Designing a minibinder for an AraC-type arabinose-binding/dimerisation domain-containing protein

How can a small helical protein cover nonpolar side chains on beta strands while accommodating the polar groups around them? That is the problem posed by this site on an AraC-type arabinose-binding/dimerisation domain-containing protein. All structures here, and all verdicts on binding, are computed rather than measured.

Target sequence: MKYQDKAQFEKANVFGKGNPNTAYAQYFKGNSFLNLLLKPGEPFVVANVTFEPGCRNNWHVHHATNGGGQILICTCGEGWYVEEGKEPVSLHEGSVLFIKPEVKHWHGAKKDSYFSHVAVEVPGENTSNEWLEAVSDDEYAKLA

Starting binder, 68 residues: SVESEEEERKRSKKIEIALTAVIMMLKMPGKSLEDVIKATMELLEKNGIDVTYKEAREQAEKIKELLQ

Here is the predicted structure of the unmutated complex.
């Protein structure tokens, strides 16, 4: 379901928007928000990530030598998932993805919808995130 | 519409089951799928979410396939 109205979206975004994602803003085009759902010190990170219409992160890779990767559980609105060299995938409420380690990808909201997903960081060895190039407005516009 | 609200409720429930199953699966490495389903149902019920075995199994199986 597409959400263009902020108030309607915030009512439907049951895991909560939380606070502006200021720590990672340099790796996003547009405004995103982060709500950490598990306490620090738990064995893995679970957060609800919210994107305003048109907002998306840079291309990036989740590194790990064993285990690792990220699970997305799409909770509200509509978005895009794009892997290097593959066709874009449309995301909606109930979409579940496993982003394998070492896969170059990006994700974010559609141009005409707010979007949220829960991100679950899969435990692994030697994990890190590598942030790469931005997704330009021209590149993004080709999706819609 | 009552049909629209029921569809939203069913979708929201699936999402809660899926998230809980992911969390249990990651907390219980090496445990059987049946153990994960049972733990998922117990946690959902503790939080006031009525869940059937079929509903929990459906989501847990989907997640297990995804993670292969």
């Amino acid at each position: 379901m597409k959400y263009q109205d902020k108030a309607q979206f915030e009512k439907a975004n049951v895991f909560g928007k939380g606070n502006p994602n200021t720590a990672y803003a340099q790796y996003f085009k547009g405004n995103s928000f982060l709500n950490l759902l598990l306490k620090p010190g738990e064995p893995f990170v679970v957060a609800n990530v919210t994107f305003e219409p048109g907002c998306r992160n840079n291309w990036h890779v989740h590194h790990a030598t064993n285990g690792g990767g990220q699970i997305l559980i799409c909770t509200c609105g509509e978005g895009w998932y794009v892997e290097e060299g593959k066709e874009p995938v449309s995301l909606h409420e109930g979409s579940v993805l496993f982003i394998k380690p070492e896969v170059k990808h990006w994700h974010g909201a559609k141009k005409d919808s707010y979007f949220s997903h829960v991100a679950v960081e899969v435990p692994g060895e030697n994990t890190s995130n590598e942030w790469l190039e931005a997704v330009s407005d021209d590149e993004y516009a080709k999706l819609a | 519409s009552v049909e629209s609200e029921e569809e939203e409720r069913k979708r929201s429930k699936k999402i809660e089951i899926a998230l809980t199953a992911v969390i249990m699966m990651l907390k219980m490495p090496g445990k059987s799928l049946e153990d994960v389903i049972k733990a998922t149902m117990e946690l959902l019920e503790k939080n006031g979410i009525d869940v059937t075995y079929k509903e929990a199994r459906e989501q847990a199986e989907k997640i297990k396939e995804l993670l292969q």

Each step mutates the incumbent, the best design so far. Target residues are always called such; all others belong to the binder.

1. Problem: V2, in a loop, makes no steady target contact. Is predicted binding better after V2E, or not? Solution: Not better; about the same, so the incumbent stays. E2 also finds no lasting partner, which probably explains the indifference.

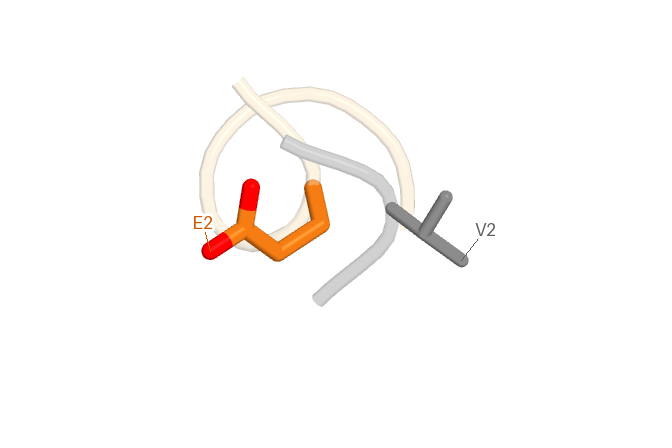
V2E, with no target residue near enough to draw; close-ups show old side chains in gray, new ones in orange and target residues in blue. These views use one predicted model apiece and draw its polar contacts as dashes; the description keeps to bonds found in a majority of the models.

2. Problem: I15 in helix 1 rests against target T75, E93 and G94, and L66 in helix 3 against target V96, L97 and F98. Would I15L+L66P be a stronger or a weaker candidate? Solution: Far weaker, by prediction. No reliable bound structure emerges. Proline may disrupt helix 3, but neither mutation is tested alone.

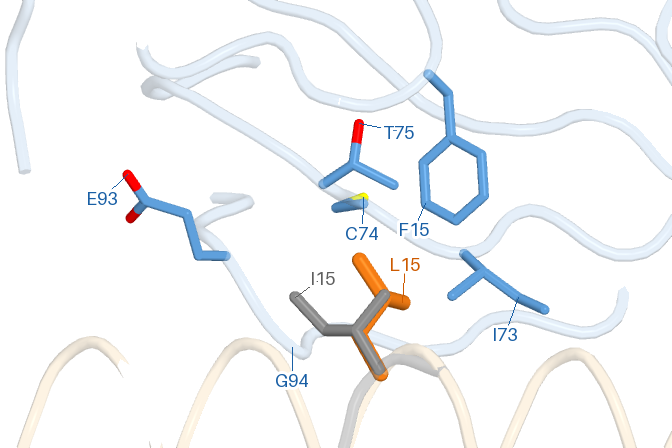
I15L, overlaid on the incumbent's pose, near target F15, T75, E93 and G94.

3. Problem: In helix 1, I15 meets target T75, E93 and G94, while L26 meets target F44 and P123. Which way does predicted affinity move with I15F+L26Q? Solution: Sharply downward. The variant cannot be placed with confidence. A ring may crowd position 15, or a polar amide may suit the nonpolar patch poorly.

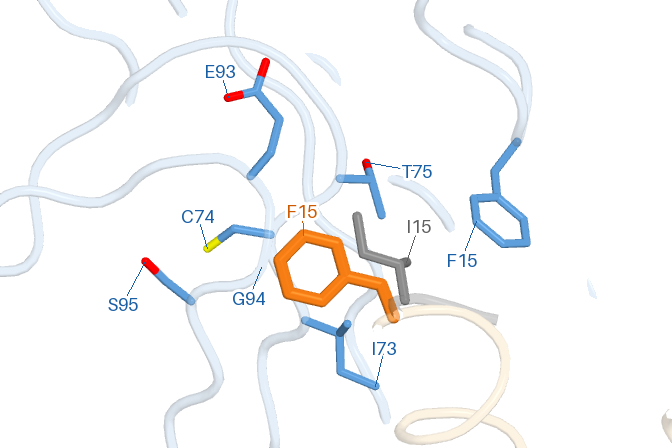
I15F, overlaid on the incumbent's pose, near target F15, I73, T75 and G94.

4. Problem: E42 in helix 2 has no regular target partner. Does E42D improve modelled binding, or not? Solution: It does not; little changes, and the incumbent remains. D42 keeps the charge and likewise stays off the target, so its shorter reach presumably matters little.

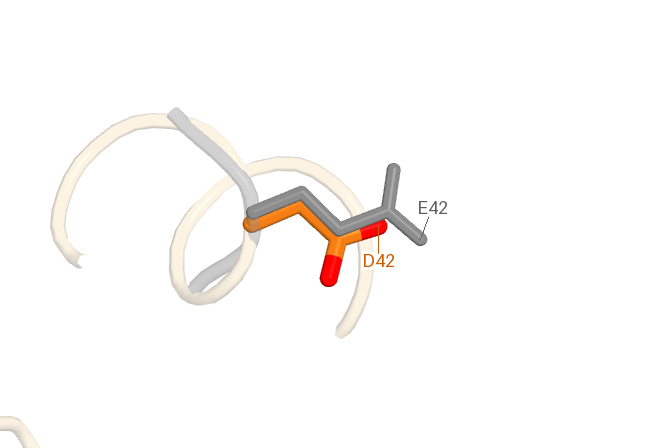
E42D, with no target residue close enough to show.

5. Problem: L26 and K27 in helix 1 both lean on target F44, and L26 also on target P123. Would L26F+K27A make a stronger or a weaker candidate? Solution: Much weaker, the prediction suggests. Its binding position is uncertain. Phenylalanine may fit badly, and alanine gives up lysine's long carbon chain.

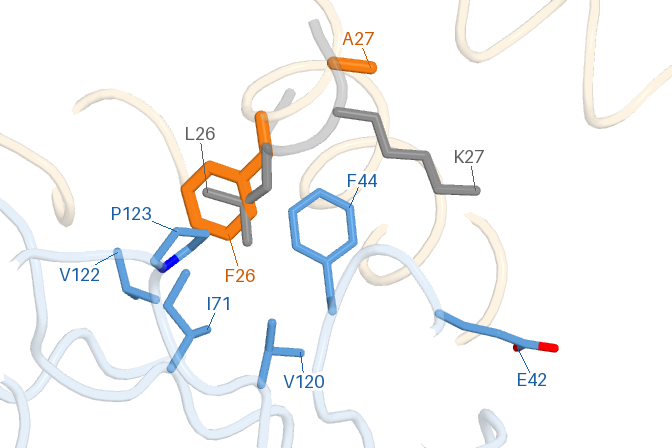
L26F+K27A beside target F44, V120, V122 and P123.

6. Problem: L26 touches target F44 and P123, and L67 in helix 3 touches target I71 and F98. Where does computed affinity go with L26F+L67I? Solution: Downward. There is no dependable pose to inspect. Both replacements are nonpolar, which suggests that shape matters at one or both positions.

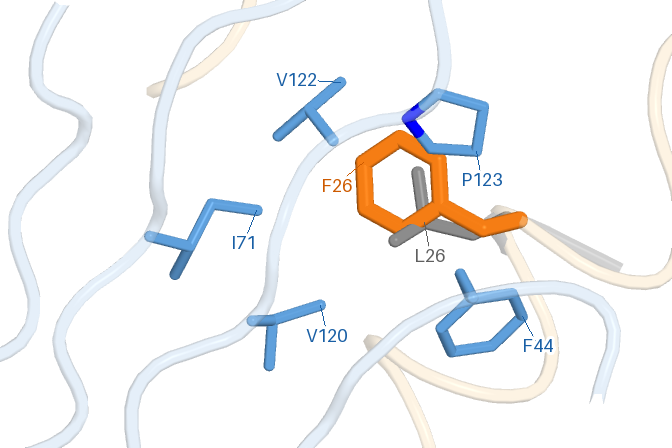
L26F among target F44, I71, V120 and P123.

7. Problem: K27 lies against target F44. Is binding expected to be better after K27Q, or not? Solution: Not better; essentially unchanged, so K27 stays. Q27 keeps the same contact, suggesting that the side chain's carbons matter more than its charge.

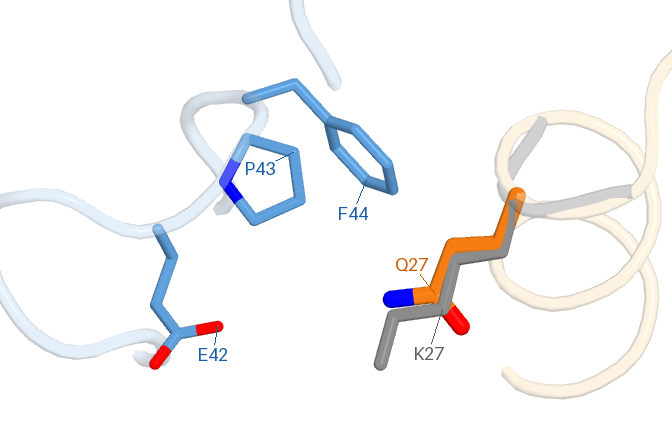
K27Q beside target E42, P43 and F44.

8. Problem: L26 contacts target P123 and shares target F44 with K27. Would L26I+K27L be a stronger or a weaker candidate? Solution: Weaker, as modelled. Its contacts cannot be assigned reliably. Isoleucine branches nearer the backbone and may fill leucine's space poorly, though K27L could also contribute.

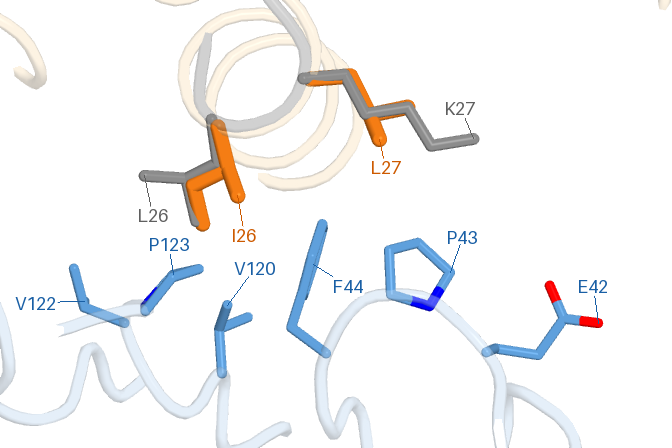
L26I+K27L near target P43, F44, V122 and P123.

9. Problem: E8 in helix 1 has no persistent target contact. Which direction does predicted affinity take with E8R? Solution: Steeply upward, and this variant becomes the incumbent. R8 only grazes target K11 and A12, but R11 gains hydrogen bonds to the backbone of target A12 and T75, and S12 settles against target V14. Reversing the charge may help this end of the helix seat more closely.

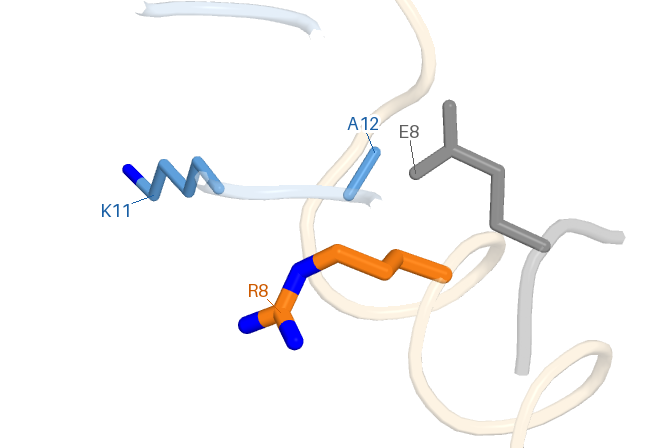
E8R beside target K11 and A12.

10. Problem: In helix 1, S12 rests on target V14, and E16 on target F15. Is computed binding better after S12V+E16N, or not? Solution: Better, yes, and both mutations carry forward. V12 still meets target V14, while N16 only brushes target F15. R8 adds a hydrogen bond to the backbone of target N13, and I15 reaches target V14. Valine plausibly suits its nonpolar neighbour, but removing the charge at position 16 may also help.

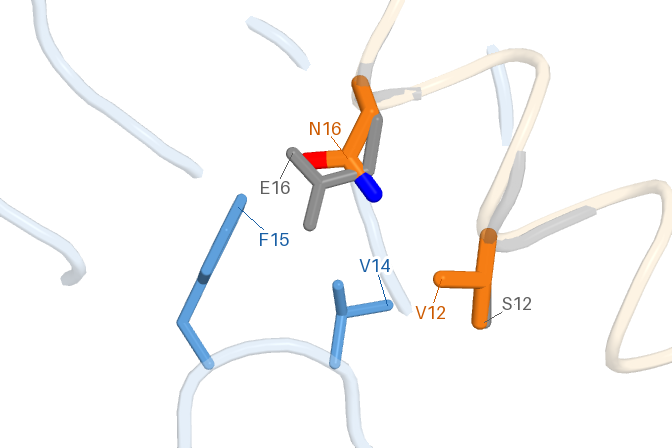
S12V+E16N with target V14 and F15.

11. Problem: Loop residue E3 touches target M1. R8 hydrogen-bonds to the backbone of target K11, A12 and N13 and lies against target A12. Would E3Y+R8L be a stronger or a weaker candidate? Solution: Far weaker, by prediction. Y3 contacts target M1 and E93, but L8 scarcely reaches target A12. R11 loses its bond to target A12, and I15 its contact with target V14. The likely cost is that leucine's side chain cannot donate hydrogen bonds, although E3Y may share the blame.

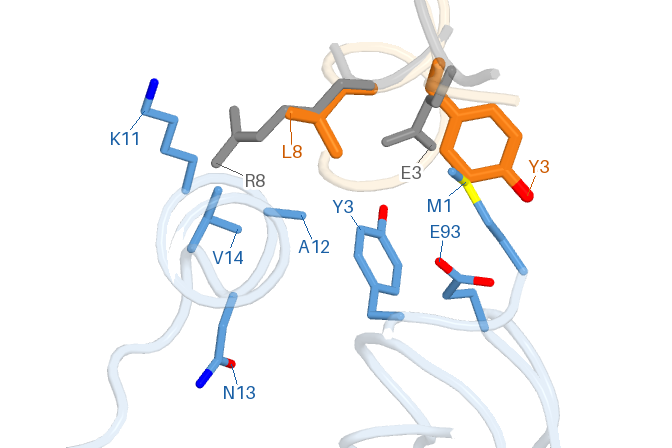
E3Y+R8L with target M1, K11, A12, N13 and E93.

12. Problem: R8 bonds to the backbone of target K11, A12 and N13, while L19 in helix 1 nestles against target F15, I73 and V118. Which way does modelled affinity move with R8Y+L19G? Solution: Far downward. No trustworthy pose results. Tyrosine probably cannot reproduce arginine's bonds, and glycine removes a nonpolar side chain and may loosen the helix.

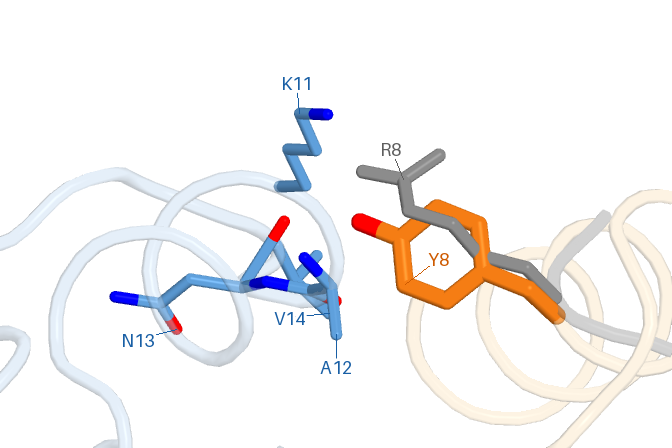
R8Y, overlaid on the incumbent's pose, near target K11, A12, N13 and V14.

13. Problem: V2 grazes target M1, and A18 in helix 1 just reaches target I73. Is predicted binding better after V2M+A18I, or not? Solution: Better, yes; this is the new incumbent. M2 still only skims target M1, whereas I18 presses on target I73 and V96. V22 loses contact with target I71, and K62 its hydrogen bond to the backbone of target G94. Fuller coverage of the strands by I18 is a plausible cause, though it is not tested separately.

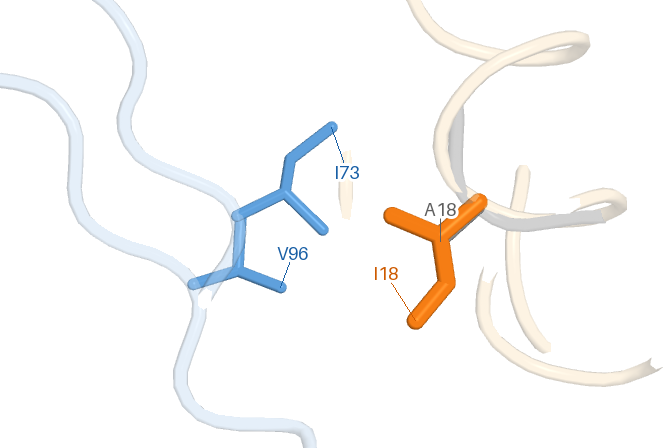
A18I with target I73 and V96.

14. Problem: E3 lightly touches target M1, Y3 and A12, and I23 in helix 1 sits against target F44. Would E3S+I23M be a stronger or a weaker candidate? Solution: Much weaker, as computed. S3 has no steady partner, and M23 only brushes target L38 and F44. R11 gains a salt bridge to target E93, and V22 gains target I71 and I73. However, R11 loses its bond to target T75, R8 its packing against target A12, and L26 its contact with target P123. Either mutation may shift how helix 1 sits.

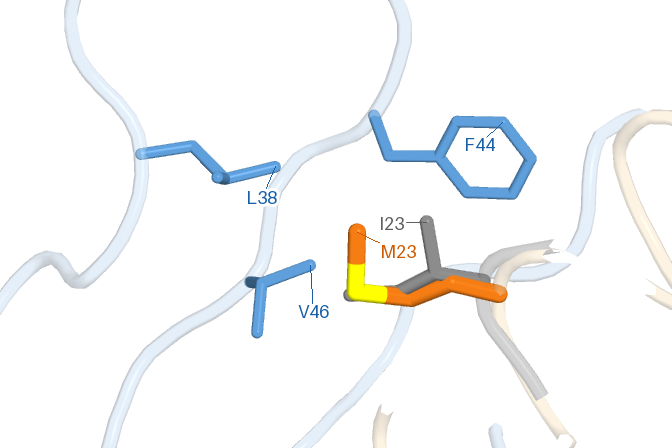
I23M near target L38, F44 and V46.

15. Problem: K38 in helix 2 makes no sustained target contact. Where does predicted affinity move with K38R? Solution: Nowhere much, and the incumbent stands. R38 keeps the charge and also lacks a target partner, the likely reason.

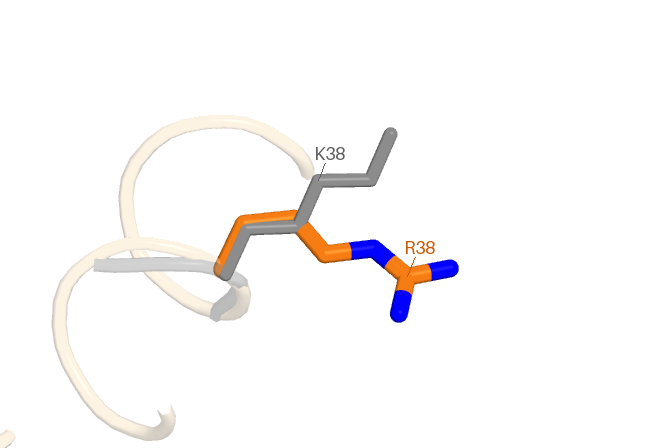
K38R, with no target residue within drawing range.

16. Problem: I15 now lies against target F15 and T75. Is modelled binding better after I15H, or not? Solution: No, it is far worse. The variant has no convincing bound position. Histidine's flat, polar ring probably fits poorly where a branched hydrocarbon sits in the incumbent.

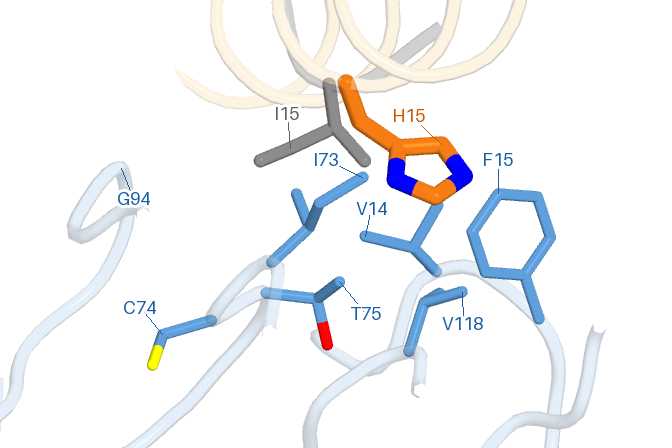
I15H, overlaid on the incumbent's pose, near target V14, F15, I73 and T75.

The best design overall carries V2M+E8R+S12V+E16N+A18I. It is predicted to bind far better than the start, and its interface is modelled with confidence.

Final sequence: SMESEEERRKRVKKINIILTAVIMMLKMPGKSLEDVIKATMELLEKNGIDVTYKEAREQAEKIKELLQ

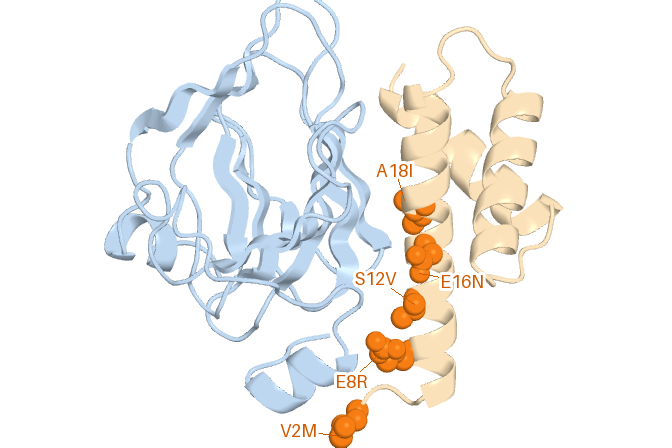
The final complex, with the target pale blue, the binder pale orange and side chains that differ from the start as orange spheres.

The predictions favor a nonpolar face on helix 1. V12 meets target V14; I15, I18, L19 and V22 cover target F15, I73, T75, V96 and V120; and I23 and L26 cover target F44 and P123. From helix 3, L66 and L67 extend this surface over target I71 and V96 to F98. At the edge, the predictions favor arginines at positions 8 and 11, donating hydrogen bonds to the target's backbone. Position 27 accepts glutamine, and positions 38 and 42 accept conservative swaps.

The predictions argue against histidine at position 15 and glutamate at position 8. Less directly, since the evidence comes from paired mutations, they discourage replacing I23 or L26, putting leucine or tyrosine at position 8, and introducing glycine or proline into the contacting helices. Nonpolar character alone appears insufficient: the side chain's shape must also fit.